# Designing a minibinder for a VbhA domain protein

The target is an antitoxin VbhA domain-containing protein from Micrococcales, and the binder is a 73-residue miniprotein with two helices. Every structure and binding effect described here is inferred by computation, and none has been measured.

Target sequence: MTLDDLLQSYAAGAVDRAQLVDELVRWNYAPQARPADELDDLLVDPPGSFADVEHALRQGLIDDALFDEVADRIEAEATA

Starting design: NSSELSEEELKILKKEYEESLKYYSDYLQYYLELKAAGDPDSEEYEEELEEVKKKMKKLRKKYKELKEKLENQ

Predicted starting complex, target first:
Amino acid sequence: MTLDDLLQSYAAGAVDRAQLVDELVRWNYAPQARPADELDDLLVDPPGSFADVEHALRQGLIDDALFDEVADRIEAEATA
Amino acid sequence: NSSELSEEELKILKKEYEESLKYYSDYLQYYLELKAAGDPDSEEYEEELEEVKKKMKKLRKKYKELKEKLENQ
Repeated sequence: MTLDDLLQSYAAGAVDRAQLVDELVRWNYAPQARPADELDDLLVDPPGSFADVEHALRQGLIDDALFDEVADRIEAEATA
Repeated sequence: NSSELSEEELKILKKEYEESLKYYSDYLQYYLELKAAGDPDSEEYEEELEEVKKKMKKLRKKYKELKEKLENQ
């Protein structure tokens, strides 16, 4: 199952919100090229990168609260 | 009232929101990559991880403020 398949399954109602959040928090995202300073203008986002989640938010497939939950959980693991 | 924005101003605000959100998302992905590949005993690793977290929090605050402004239109 690809990341896009997961997001579309949520949009179609086949995956509930809590399940989506859990999957996104533990997803093994495809890597980007590592920047030298700030992020490079020409970075390419391969399929399965976190950019897919950001695009889903911008398209309205997921709402701000869901995105915030994922971000909170990822960030909380760092500060614990 | 004074909170209403022109069409041109809304386009600029939306672009700023989208840019900030993209920067946050890129830093969040870099953070995850750093956690997966880094050496937790390395002082350099801990400093880099802390710096990335600071940038993420700053960018997150920024795009959320911009989104709130857009929603008030």

The binder's first helix supplies most of the starting interface. Its L21, Y24, L28 and L32 lie along a nonpolar surface that includes target F50, L57, F67, A71 and I74, while its Q29 and E33 hydrogen bond to the backbone of a target loop. The second helix brings binder R60, K64 and K67 against an acidic stretch formed by target D64, D68, D72 and E75. Each step makes one or more replacements in the best design so far.

Step 1. Replacing E with Y at position 46 is predicted to strengthen binding. The glutamate, on the second helix, has no stable contact, whereas the tyrosine rests against target E75 and T79. An uncharged ring plausibly suits this acidic neighborhood better. The binder also shifts, gaining a salt bridge from its K53 to target D72 and losing some first-helix contacts, so the benefit may not be purely local. Y46 is carried forward.

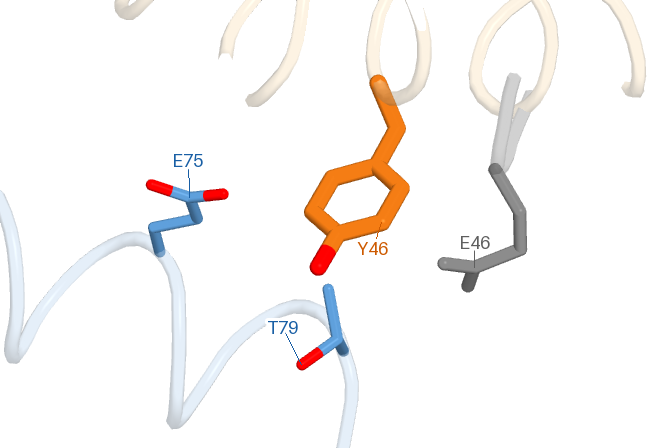
E to Y at position 46 beside target E75 and T79, with the old binder overlaid on the new pose, the old side chain gray, the new one orange and target residues blue. The close-ups each come from a single predicted structure, whose polar contacts are dashed; the discussion ignores those that don't recur across predictions.

Step 2. Y to Q at position 24, Q to M at position 29 and R to H at position 60 together rank far worse. Binder Q24 only grazes target F67 and A71, where the ring had packed. Methionine cannot reproduce the hydrogen bonds from binder Q29 to the backbone of target A30 and F50, and histidine trades salt bridges with target D64 and D68 for a hydrogen bond to D64. Any of these losses could matter, and all three replacements are dropped.

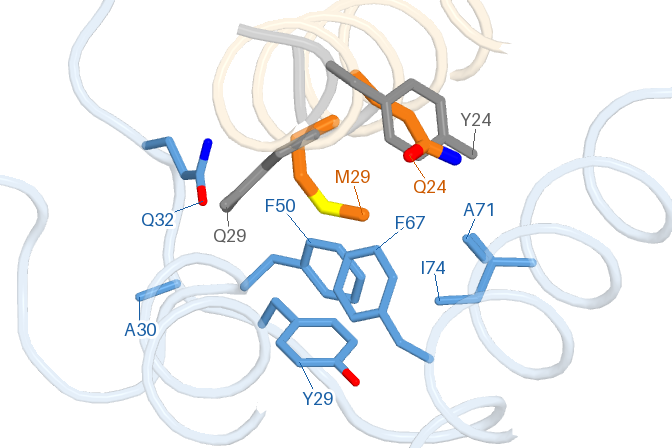
Q to M at position 29 and Y to Q at position 24, with target residues including A30, F50, F67 and A71.

Step 3. With D to N at position 26, the ranking hardly moves. Asparagine keeps the hydrogen bond to target Q32 and removes a negative charge near target D45. That repulsion apparently costs little, and the binder retains D26.

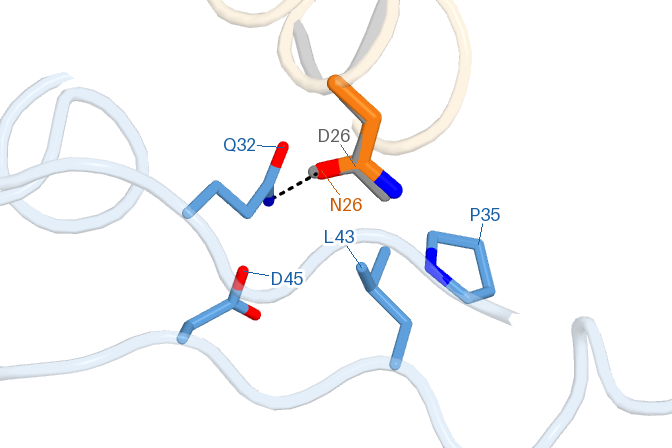
D to N at position 26, near target Q32, P35, L43 and D45.

Step 4. Pairing L to F at position 32 with E to K at position 33 is predicted to weaken binding. The phenylalanine reaches target A78 as well as I74, but the lysine gives up the glutamate's contact with target P31 and its hydrogen bond to the backbone of target Q32. Binder Q29 loses both backbone hydrogen bonds too. A looser hold on the loop is a likely cause, though neither replacement can be singled out. Both are discarded.

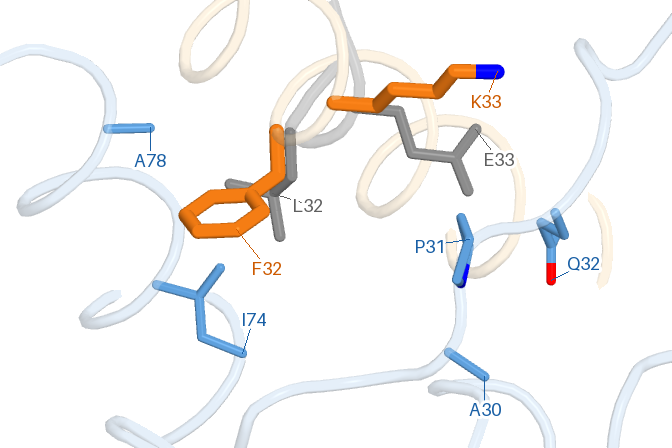
L to F at position 32 and E to K at position 33, with target A30, P31, Q32, I74 and A78.

Step 5. Y to F at position 24 and M to F at position 56 together rank better. Binder F24 keeps the contacts with target F67 and A71 while shedding a hydroxyl. On the second helix, F56 now meets target F67, where methionine had no lasting contact. The two rings probably give this nonpolar patch a more complete cover, and the pair joins the best design so far.

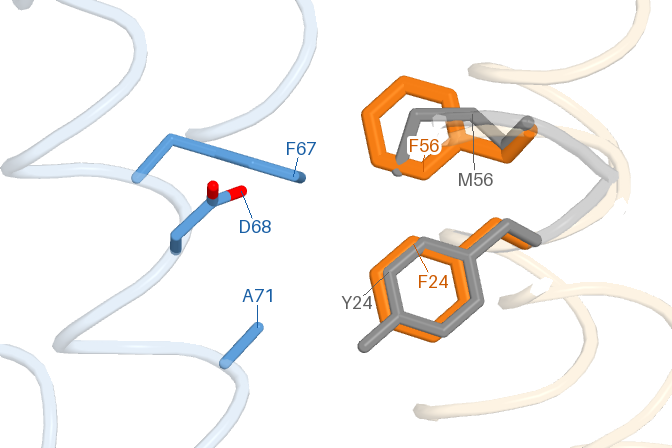
Y to F at position 24 and M to F at position 56, around target F67, D68 and A71.

Step 6. Changing L to E at position 32 ranks worse. The glutamate still touches target I74 and adds A78, but elsewhere binder L28 comes away from target F50. That loss, or the cost of placing a charge against nonpolar residues, may explain the result. Leucine stays in the best design so far.

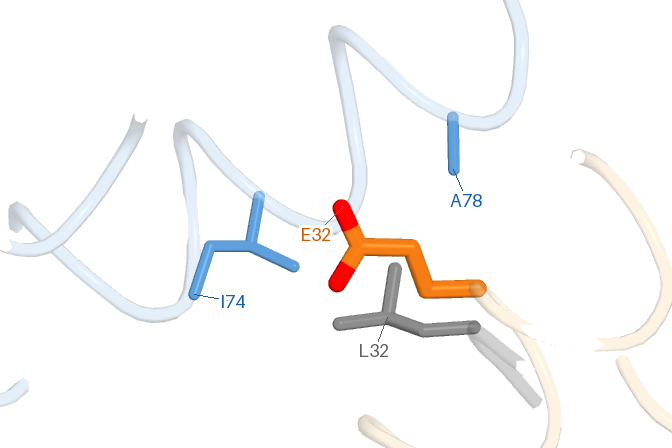
L to E at position 32, next to target I74 and A78.

Step 7. Combining Y to F at position 17, L to A at position 28 and E to P at position 33 is predicted to weaken binding greatly. Binder L28 spans target F50, A71, I74 and E75, while alanine reaches only F50. Proline keeps the contact with target P31 but loses the hydrogen bond to target Q32, and it tends to disrupt helices. Position 17 loses only faint contacts, and the whole binder shifts. Lost packing and a strained helix are both plausible causes. None of the three is kept.

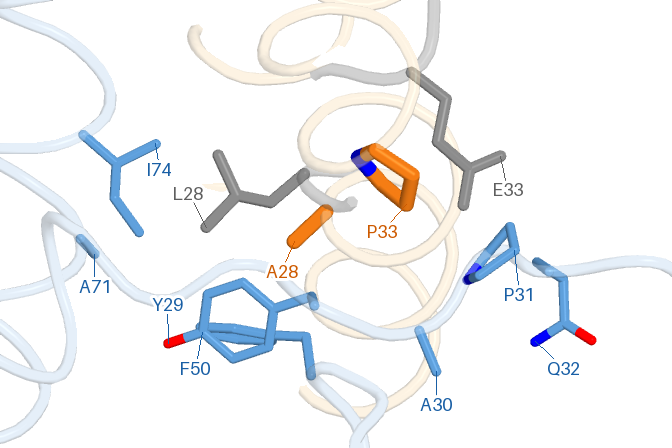
L to A at position 28 and E to P at position 33, with target residues including P31, Q32, F50, A71 and I74.

Step 8. K to I at position 58 leaves the ranking about level. Neither side chain makes a sustained contact with the target from this spot on the second helix, which probably explains the indifference. Binder K58 remains.

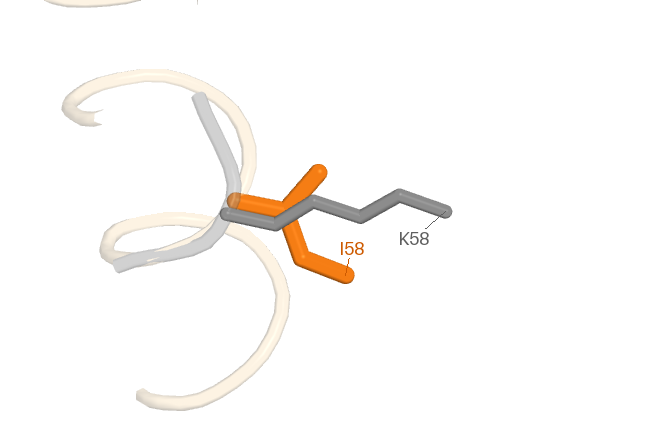
K to I at position 58, with no target residue near enough to draw.

Step 9. The design with Q to R at position 29 and K to E at position 53 ranks far worse. Arginine hydrogen bonds to target Q32 but forfeits the glutamine's bonds to the backbone of target A30 and F50. At binder position 53, salt bridges to target D72 and E75 give way to a negative charge beside those same acids. Both changes look costly, but their shares cannot be separated, and both are dropped.

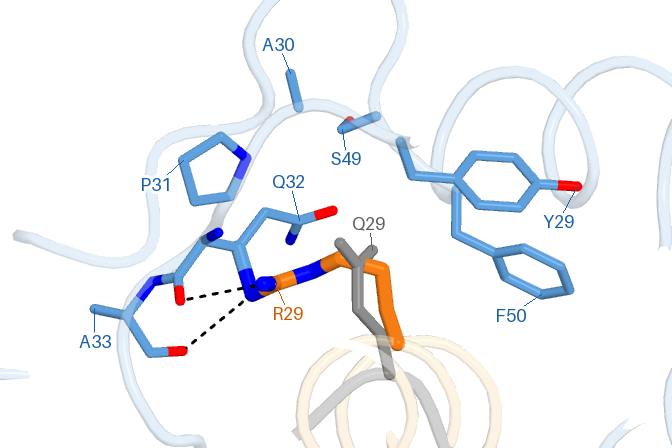
Q to R at position 29, among target residues including A30, P31, Q32 and F50.

Step 10. Predicted binding is essentially unchanged by Y to R at position 23. Although this position lies on the first helix, neither residue engages the target steadily. The best design so far stays as it is.

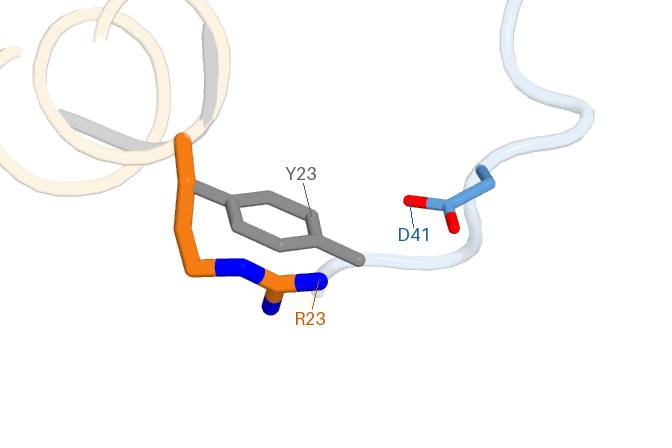
Y to R at position 23, with target D41.

Step 11. E to Q at position 33 ranks about the same. Glutamine preserves both the packing against target P31 and the hydrogen bond to the backbone of target Q32. This suggests that reach and hydrogen bonding count for more here than negative charge. The binder keeps E33.

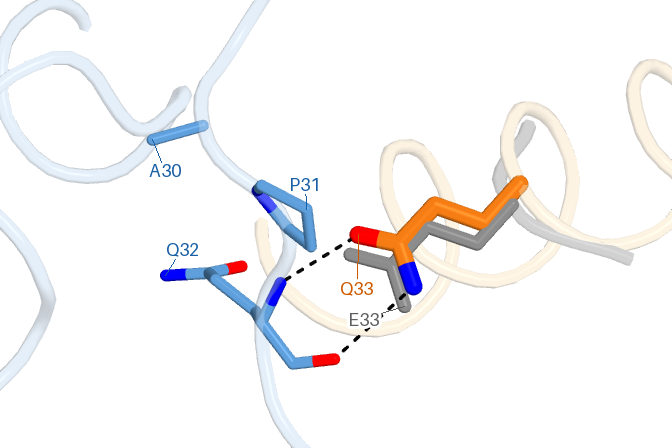
E to Q at position 33, beside target A30, P31 and Q32.

Step 12. Together, Y to R at position 23, L to E at position 32 and Y to I at position 45 are predicted to strengthen binding. Positions 23 and 45 have no stable target contact before or after, and position 32 still touches target I74. Elsewhere, binder Y30, Y31 and K35 gain contacts with target P35, A78 and T79, respectively, while binder K53 loses its bridge to target D72. On its own R23 is neutral and E32 ranks worse, and I45 is untested alone. The contacts do not clearly explain why the combination helps. All three are carried forward.

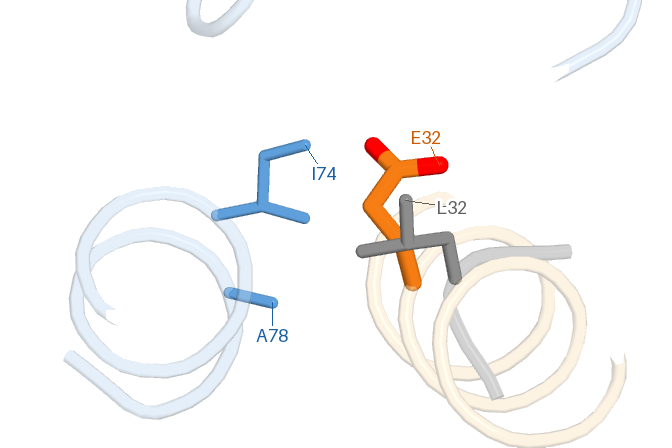
L to E at position 32, shown against target I74 and A78.

Step 13. Y to W at position 31 with E to K at position 50 makes little difference to the ranking. Tryptophan spreads across target E75, A78 and T79 but loses the tyrosine's hydrogen bond to T79. Lysine removes a like charge near target E75 without finding a steady partner. Nearby contacts are both gained and lost, so the effects may cancel. Neither replacement is adopted.

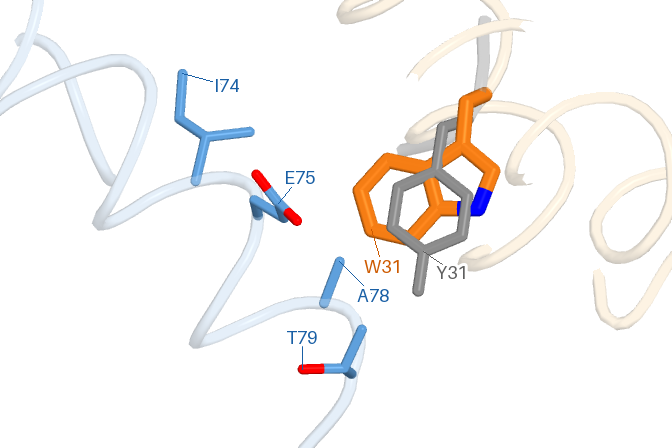
Y to W at position 31, with target I74, E75, A78 and T79.

Step 14. E to D at position 50, K to E at position 57 and K to Y at position 64 jointly rank far worse. Binder K64's salt bridge to target D64 becomes a glancing tyrosine contact. Binder K57 only brushes target D68 and D72, and neither E57 nor D50 holds a contact. Removing two positive charges and adding a negative one probably reduces attraction to this acidic face. The set is discarded.

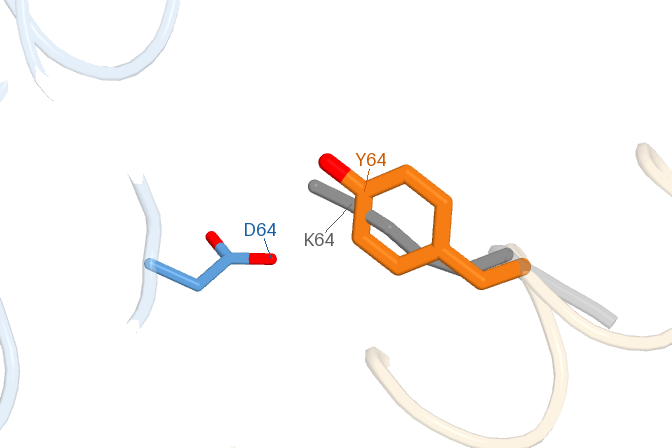
K to Y at position 64, beside target D64.

Step 15. Replacing S with A at position 25 leaves predicted binding much as it was. Both small side chains fit against target F50 and E54, so the hydroxyl seems dispensable. Serine stays.

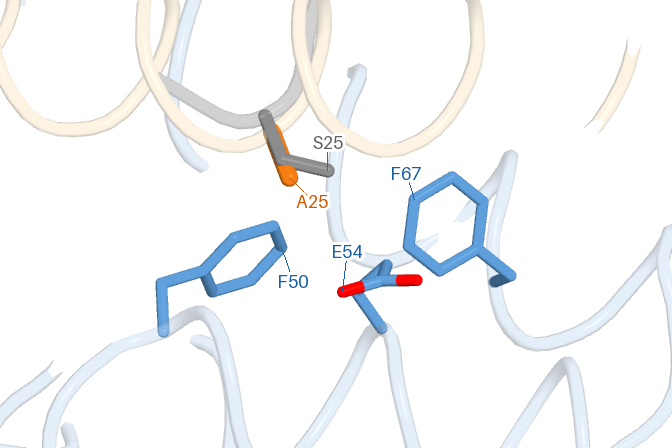
S to A at position 25, with target F50, E54 and F67.

Step 16. D to S at position 39 ranks about level with the best design so far. This residue sits in the loop between the binder's helices and has no persistent target contact in either form. The replacement is not kept.

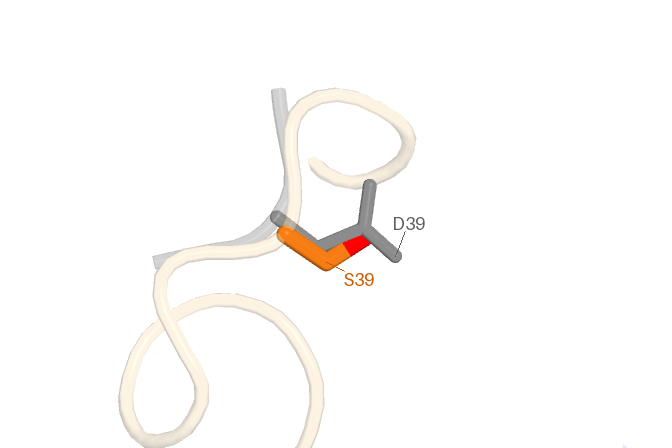
D to S at position 39, with no target residue close enough to show.

The best design overall comes from step 12. It carries R23, F24, E32, I45, Y46 and F56, ranks far better than the start, and has a confidently predicted interface.

Final design: NSSELSEEELKILKKEYEESLKRFSDYLQYYEELKAAGDPDSEEIYEELEEVKKKFKKLRKKYKELKEKLENQ

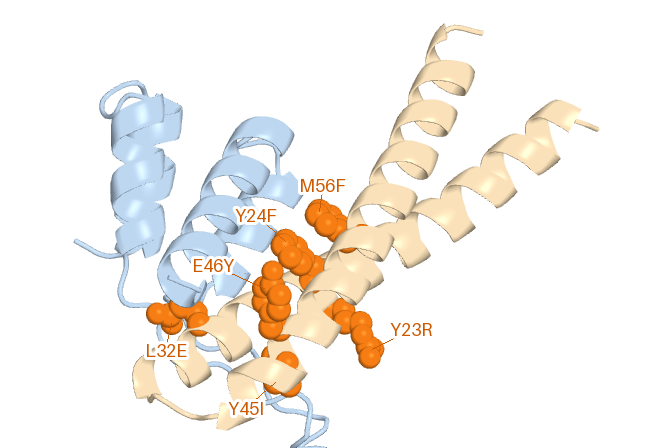
The final complex, with the target pale blue, the binder pale orange and the side chains that differ from the start shown as orange spheres.

Against this target, the predictions favor a nonpolar center. Binder L21, F24 and F56 gather around target F67, and binder L28 reaches from target F50 to I74. A small residue, serine or alanine, fits at binder position 25. Toward the edge, tyrosine is favored over glutamate at position 46, the only replacement that improves the ranking when made alone.

Around that center, the predictions favor matched polar groups. Glutamine at binder position 29 hydrogen bonds to the target backbone, and either glutamate or glutamine serves at position 33. Positive side chains at binder positions 53, 60 and 64 pair with target E75, D68 and D64.

The changes to avoid appear to be replacing binder Q29, shrinking L28, putting lysine or proline at position 33, and stripping positive charge from the target-facing side of the second helix, although each warning rests on combined replacements. Binder position 32 depends on context: glutamate ranks worse alone yet belongs to the best design, so the predictions favor it only in the company of the replacements made with it.